Client: My target is an ASCH domain-containing protein from Candidatus Yanofskybacteria, possibly just one domain of it, and my binder is an antibody Fv.

Target: MANKTLILRFCSRDRKNFLEVKRGEKWVETRAAIERYAQIKKGDKLIFVCGRERLSKVVKRVAIHKSIQALFKKYKIKDVMPWVKTLTEVRNAYHSYSGYDAKIKKLGLIAWELK

Starting design: VH: QVQLQQSDAELVKPGASVKISCKASGYISTRRSTHWAKQKPEQGLEWIGYIKPYDDDTKYNEKFKGKATLTADKSSSTAYMQLNSLTSEDSAVYFCKRYYDDHWGQGTTLTVSS VL: DIQMTQSPASLSVSVGETVTITCRASENIYGYLAWYQQKQGKSPQLLVYAASKLADGVPSRFSGSGSGTQYSLKINSLQSEDFGSYYCQHMYSYPFTFGGGTRLEIK

Predicted structure:
């Protein structure tokens, strides 16, 4: 069965997230678990794009977490957001995206562990 | 916070080799790199390189290629730096530090003396 | 390699004064800069990461700023415990080079 590929685009302001994925220090990518993202399974490919740079990561593990709190029972903050140190900063980062609080409450957070 | 404990100070002869350890206590992701730095009193801090236990990924400052060899043991949460062909220029305090962590190891003083 | 030019090399100042230490990178480092404090005989301790974010437990009299190639560490109303050495380090590309350091001494 053919694996899926999902393209994740990062704006210039998110370049640090892209670089930390490239370094492997950010090895967990998360999204509110909307249908487009919930289809991604182990073995699928994520292509991270930032300006002219691209990198590819294979998904090692997928899980949906009911809340931000549940996510960080499994992972350290630095695994997801290496330059963020507190749960308050994590919540502020997610709050900065339009509609994310409601989406997370309704759908949860999908977490992709990257190879 | 992860605590980093380095091995004891070393006094050695020129031409010898030493292996400095950096053991982490507490939970450690194998994905987090361990970085090493050298400090001479007159010359400040120099970045030596890193090792990542997950896949043994390493990167060296060109100045230290051939001088330093970085290794890691995942089962003991310990990183190692071997320094070869020691000269008086290698006398320094050597530190380990985890990527983006607040805390450095306590340092290991190496004295190379004839 | 990206070179970090840190200034001044040393300062002699009094408690209560305001101090600014600067680091210039030879290339854009996009805010990937850390500041460390080191007391004599001790290991460095993180003060600022990502150019402007204070590490846990660091007093608010410390602040970091800058972008591109120019970065600063400011210490307002200097306290006796602030004397020691200060280093910047970029973390944009390998090697992760340090500035030459600034020794801050009591006048």
């Amino acid at each position: 069965m053919a694996n899926k590929t999902l393209i994740l685009r990062f704006c210039s302001r998110d370049r640090k997230n892209f670089l930390e994925v490239k370094r492997g220090e950010k090895w967990v990518e998360t999204r509110a678990a909307i249908e487009r993202y919930a289809q991604i399974k182990k073995g699928d490919k994520l292509i991270f794009v930032c300006g002219r740079e691209r990198l590819s990561k294979v998904v090692k593990r997928v899980a949906i977490h009911k809340s931000i709190q549940a996510l960080f029972k499994k992972y350290k903050i630095k695994d997801v957001m290496p330059w963020v140190k507190t749960l308050t900063e994590v919540r502020n980062a997610y709050h900065s995206y339009s509609g994310y609080d409601a989406k997370i409450k309704k759908l949860g957070l999908i977490a992709w562990e990257l190879k | 916070q992860v605590q980093l404990q380095q091995s004891d100070a070393e006094l050695v002869k020129p031409g010898a080799s030493v292996k400095i350890s950096c053991k982490a206590s507490g939970y450690i992701s194998t994905r987090r790199s361990t970085h090493w730095a050298k400090q001479k009193p007159e010359q400040g801090l120099e970045w030596i390189g890193y090792i990542k236990p997950y896949d043994d990924d390493t990167k060296y400052n060109e100045k230290f290629k051939g001088k330093a060899t970085l290794t890691a043991d995942k089962s003991s949460s310990t990183a190692y730096m071997q320094l070869n062909s020691l000269t008086s220029e290698d006398s320094a305090v050597y530190f380990c530090k985890r990527y983006y962590d607040d805390h450095w190891g306590q340092g290991t003083t190496l004295t190379v003396s004839s | 390699d990206i070179q970090m030019t840190q200034s001044p090399a040393s300062l002699s100042v009094s408690v209560g004064e305001t101090v600014t230490i600067t680091c210039r990178a030879s290339e854009n480092i996009y805010g990937y800069l850390a500041w460390y404090q080191q007391k004599q005989g001790k290991s460095p301790q993180l003060l600022v990461y990502a150019a402007s974010k204070l590490a846990d437990g660091v007093p608010s009299r410390f602040s970091g700023s800058g972008s591109g190639t120019q970065y600063s560490l400011k210490i307002n109303s200097l306290q006796s415990e602030d004397f020691g050495s200060y280093y910047c380090q970029h973390m944009y590309s390998y090697p992760f080079t340090f500035g030459g350091g600034t020794r801050l001494e009591i006048k």

How does the design sit?

Consultant: The structures and the changes in binding we discuss all come from computer prediction, with no laboratory measurement behind them. Numbering runs sequentially along each chain, without an antibody scheme.

VL's CDR-L1 and CDR-L3 lie against the target helix carrying R15, K16, L19, E20 and R23. VH's CDR-H1 meets the following loop at E25 and W27. CDR-H3 reaches from that helix to the target's K78, P82, W83 and K85, with VH D101 and D102 forming salt bridges to K78 and K85 respectively.

Client: What happens with VH S33D and VH Y100F?

Consultant: S33 hydrogen-bonds to the target's E25 through both side chain and backbone. Y100 rests against the target's P82 and W83, while its backbone bonds to K78 and K85. The pair is predicted to be severely damaging, and no reliable pose emerges. Aspartate beside E25 probably brings repulsion where serine offered a hydrogen bond, though the lost tyrosine hydroxyl could also matter. The starting design remains the running best.

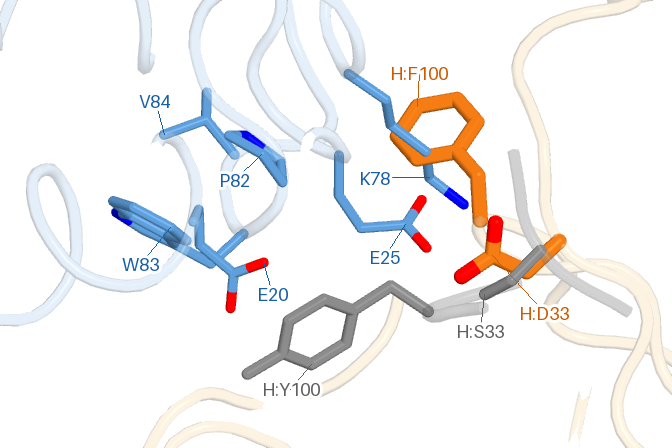
VH S33D and Y100F are overlaid on the earlier pose near target E25, P82 and W83, with old side chains gray, new ones orange and target residues blue. The close-ups each come from a single predicted structure, whose polar contacts are dashed; some don't hold up in repeat predictions, and the text doesn't count them.

Client: And VH R31P with VH R32L?

Consultant: R31 lies against the target's W27 and bonds to the L114 backbone, although it sits near the like-charged K60. R32 forms salt bridges with the target's E25 and D79 and bonds to the backbones of E25 and K78. This variant comes out far behind in the prediction and cannot be placed with confidence. Neither new side chain can donate hydrogen bonds or pair with an acid, and proline may also distort the loop.

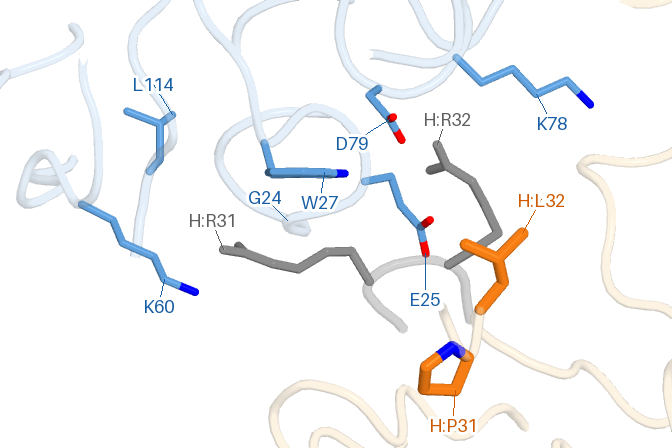
VH R31P and R32L are superimposed on the earlier pose beside target E25, W27, D79 and L114.

Client: Suppose VH R32K keeps the charge, alongside VH S29D?

Consultant: R32 has that network around the target's E25, K78 and D79, whereas S29 only grazes W27. The substitutions are predicted to diminish binding sharply, leaving the pose uncertain. Lysine may be unable to bond in as many directions as arginine's guanidinium group, but the added aspartate could share the blame.

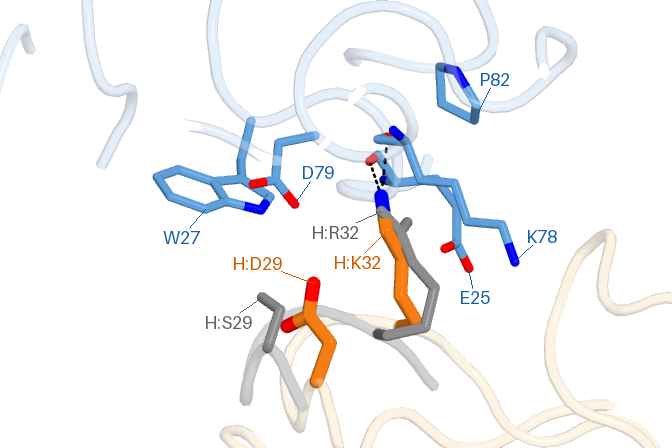
VH R32K and S29D appear with target E25, W27, K78 and D79.

Client: How about VH S29G and VL Y49K?

Consultant: S29 brushes the target's W27, and Y49, a framework residue, leans on the target's K85. Together they are predicted to destabilize the complex greatly, with no dependable arrangement to inspect. Putting lysine next to K85 plausibly causes repulsion, and glycine may loosen CDR-H1.

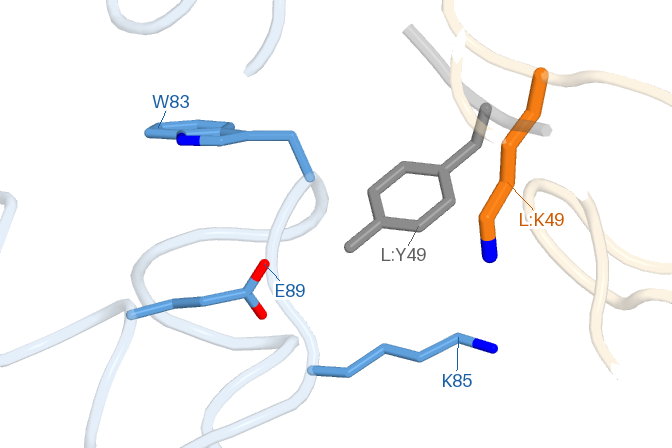
VL Y49K is shown near target W83, K85 and E89.

Client: What do VH S33R and VH D101R do?

Consultant: S33 is the small hydrogen-bonding partner of the target's E25, and D101 pairs with the target's K78. The prediction puts this variant far behind, without a trustworthy pose. Reversing the charge at 101 would turn attraction to K78 into repulsion. Arginine at 33 complements E25 in charge but may be too bulky.

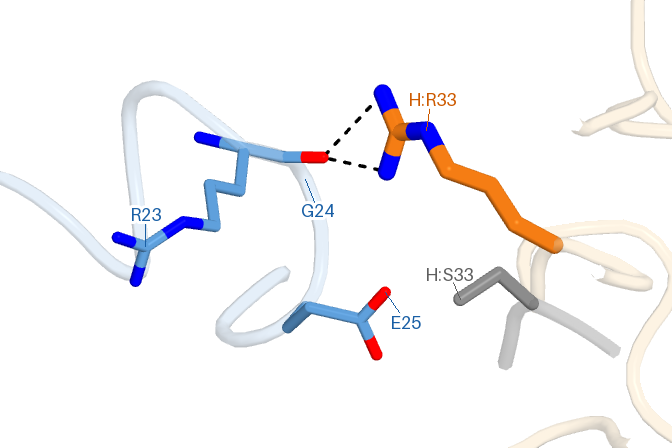
VH S33R is drawn beside target R23, G24 and E25.

Client: Where do VH Y27D and VL S93T land?

Consultant: Y27 rests against the target's K76, and S93 scarcely reaches the target's R23. The pair is predicted to be tolerated, with essentially no change. D27 keeps the K76 contact and adds a salt bridge, while T93 stays marginal. An exposed salt bridge may gain little over contact with water. The running best is still the starting design.

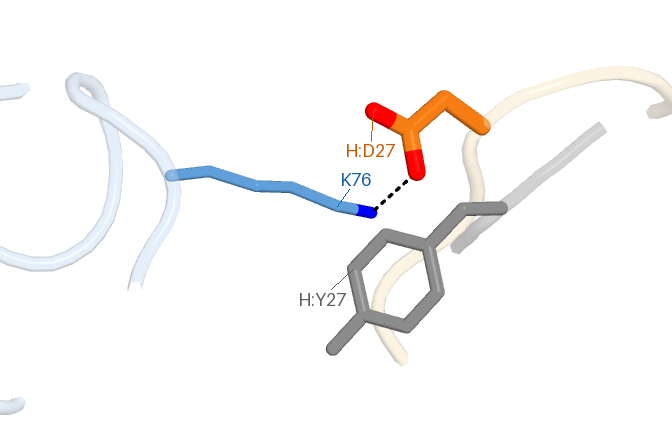
VH Y27D is pictured with target K76.

Client: And VH Y27I with VH S29A?

Consultant: The original residues touch the target's K76 and, faintly, W27. Predicted binding falls steeply, and the model settles on no convincing pose. Those modest contacts do not explain the drop, especially since aspartate was accepted at 27. Every variant altering S29 has fared badly, so it may support the loop's shape, but it has never changed alone.

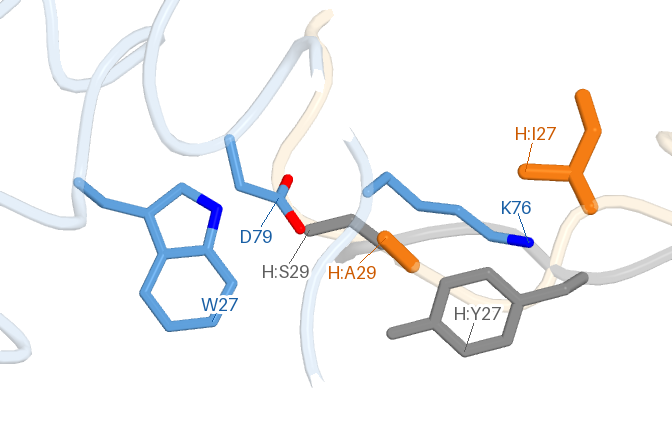
VH Y27I and S29A are laid over the earlier pose near target W27, K76 and D79.

Client: What about VH R32K paired with VH Y99H?

Consultant: R32 engages the target's E25, K78 and D79. Y99 hydrogen-bonds to the target's E20 and R23 and lies against E20 and E25. This round is predicted to be very damaging, and the binder's placement is unresolved. Histidine probably falls short of where the tyrosine hydroxyl reaches, and lysine is again a suspect.

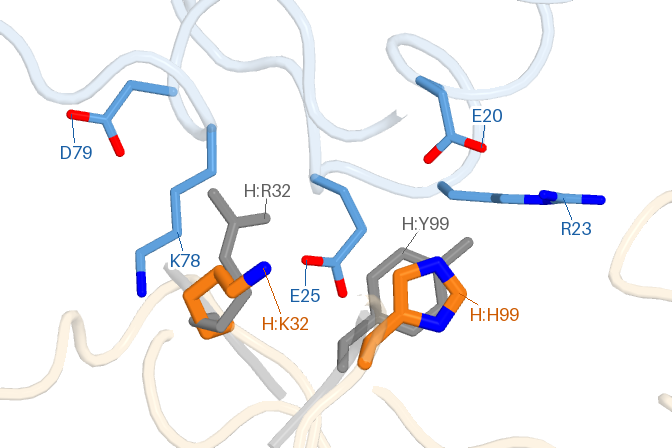
VH R32K and Y99H are displayed with target E20, R23, E25, K78 and D79.

Client: How does VH Y100G fare with VL Y92R?

Consultant: Y100 covers the target's P82 and W83. Y92 touches the target's L19 and bonds to R15 and, through its backbone, to R23. The variant comes out well behind in the prediction, a large loss with no credible pose. Arginine would face an already positive helix, and glycine may make CDR-H3 too flexible.

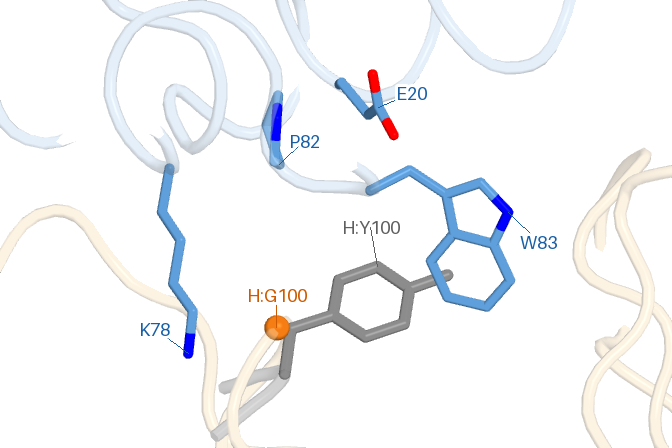
VH Y100G is shown among target E20, K78, P82 and W83.

Client: What of VL Y32M and VL Y49M?

Consultant: Y32 sits against the target's K16 and L19 and bonds to the K16 backbone, while Y49 contacts K85. These substitutions are predicted to boost binding. M32 loses the hydrogen bond but keeps touching K16 and L19, and M49 reaches W83 as well as K85. Flexible, nonpolar methionine may fit well against these rings and hydrocarbon stretches, although neither change can be credited separately. Both carry forward into the new running best.

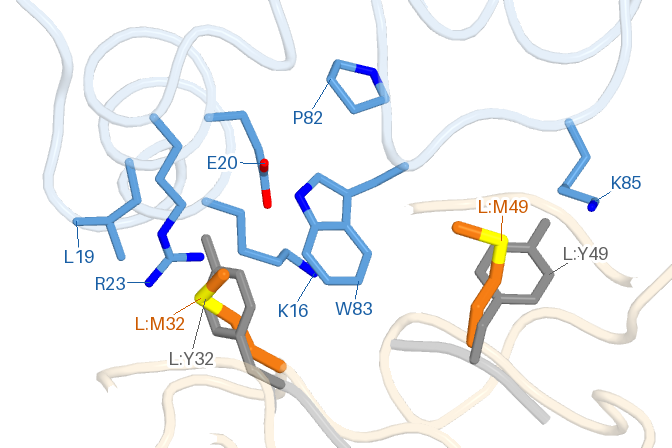
VL Y32M and Y49M appear beside target K16, L19, W83 and K85.

Client: On that design, what do VH Y100A and VL M49W give?

Consultant: Here Y100 bonds to the target's E20, touches E20 and P82, and has a backbone bond to K78. M49 lies against the target's W83 and K85. The variant comes out ahead in the prediction and becomes the running best. A100 retains the backbone bond to K78, and W49 keeps methionine's partners. Tryptophan offers a broader nonpolar face, and alanine may leave it room around W83. Position 100 evidently does not need a ring in this setting.

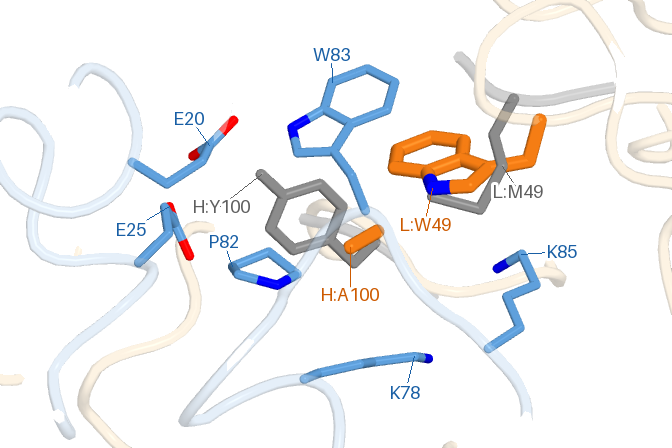
VH Y100A and VL M49W are drawn with target E20, K78, P82, W83 and K85.

Client: And VH K52R with VL M91Y?

Consultant: K52 bonds to the backbone of the target's R23. M91 uses its own backbone to bond to R23, and its side chain touches W83. The pair is predicted to stabilize the complex, so both join the running best. The new residues keep the same partners, and the differences lie nearby. VH Y99 gains contact with the target's P82 and W83, and VH A100 with P82. Meanwhile VH R32 loses its D79 salt bridge and its packing against K78, and VL M32 leaves W83. A snugger fit around P82 and W83 may outweigh those losses.

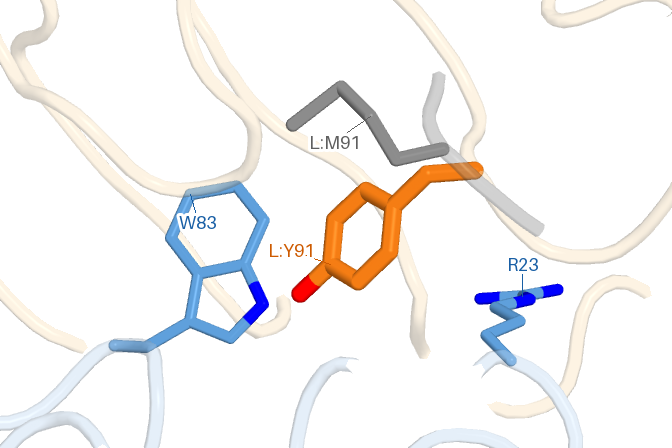
VL M91Y is pictured next to target R23 and W83.

Client: What happens with VH A100I and VL Y30P?

Consultant: A100 now nestles against the target's P82 and W83, with its backbone bonded to K78, and Y30 touches the target's R15. The change is predicted to diminish binding. Neither new residue holds a consistent contact, and VH Y99 leaves P82 and W83. VH R32 regains D79, and VH D102 switches from K85 to K78. Branched isoleucine may shift CDR-H3, while proline gives up the R15 contact. The running best stands.

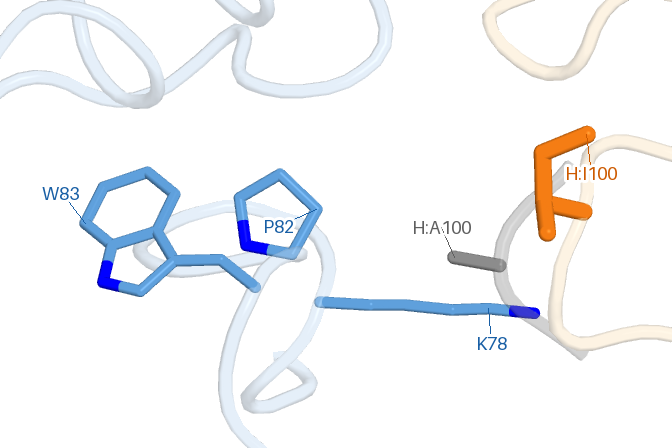
VH A100I is shown with target K78, P82 and W83.

Client: How about VH Y54D and VH Y99F?

Consultant: Y54 rests against the target's K115. Y99 hydrogen-bonds to the target's E20, R23 and W83 and also touches E25 and P82. The prediction places this variant far behind. D54 finds no lasting partner, and F99 keeps only its packing against E25 and W83. VH R32 loses its salt bridge to E25 and VH S33 its hydrogen bonds there, despite new contacts elsewhere with W27 and K16. The missing hydroxyl probably unsettles this polar network, though Y54D may contribute.

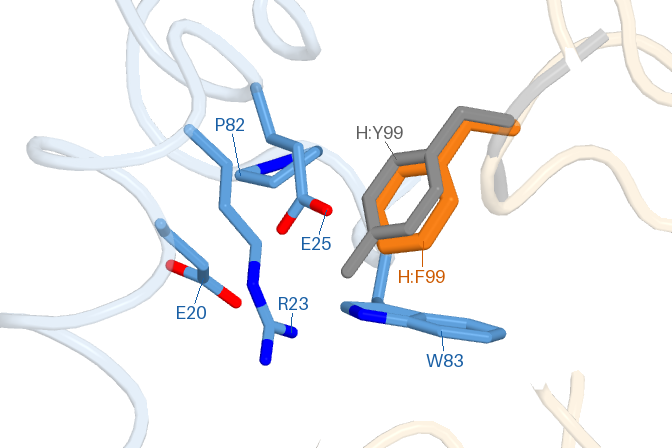
VH Y99F appears among target E20, R23, E25, P82 and W83.

Client: And VH A100N with VL W49Y?

Consultant: A100 touches the target's P82 and W83 and bonds to K78 through its backbone, while W49 lies against W83 and V84. The substitutions are predicted to be strongly damaging, even though polar contacts appear. N100 adds bonds to the target's K85 and the P82 backbone. Y49 touches W83 and K85 and bonds to E89, which also pairs with VL K53, and VH R32 recovers D79. However, position 100 loses its packing, position 49 leaves V84, VH Y99 leaves P82, and VL L46 leaves W83. The polar gains seem a poor trade for nonpolar fit, and neither substitution is kept.

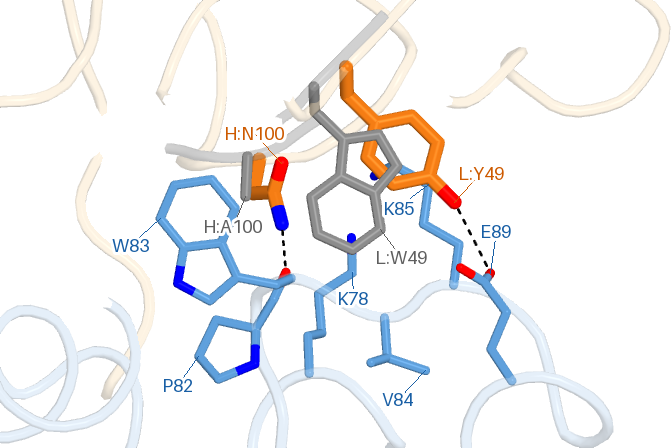
VH A100N and VL W49Y are displayed with target P82, W83, V84, K85 and E89.

Client: Which design is best overall?

Consultant: The one carrying VH K52R and Y100A with VL Y32M, Y49W and M91Y. It comes out far ahead of the start in the prediction, with a confidently modelled interface.

Final design: VH: QVQLQQSDAELVKPGASVKISCKASGYISTRRSTHWAKQKPEQGLEWIGYIRPYDDDTKYNEKFKGKATLTADKSSSTAYMQLNSLTSEDSAVYFCKRYADDHWGQGTTLTVSS VL: DIQMTQSPASLSVSVGETVTITCRASENIYGMLAWYQQKQGKSPQLLVWAASKLADGVPSRFSGSGSGTQYSLKINSLQSEDFGSYYCQHYYSYPFTFGGGTRLEIK

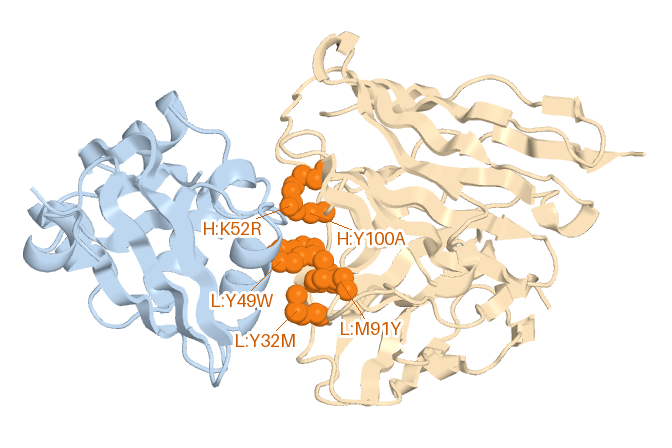
The whole final complex shows the target in pale blue, the binder in pale orange and the side chains that differ from the start as orange spheres.

Client: So what does this target want from a binder?

Consultant: Substitutions came in pairs, so individual preferences are inferences. The predictions favor a close nonpolar fit around the target's P82, W83 and V84, supplied by VL W49, Y91 and L46, VH Y99 and a small alanine at VH 100. Along the helix, they favor VL M32 against K16 and L19, with VL Y30 and Y92 by R15.

They also favor keeping the polar center: VH R32 and S33 at the target's E25, the VH Y99 hydroxyl by E20 and R23, VH R52 at the R23 backbone, and acidic VH D101 and D102 facing K78 and K85.

The predictions argue against positive charges facing the target's lysines and arginines, an acid beside E25, and glycine, isoleucine or asparagine at VH 100. VH S29 seems safest left alone. Extra salt bridges at the edge bring no evident predicted benefit, and are best avoided if they cost the fit around W83.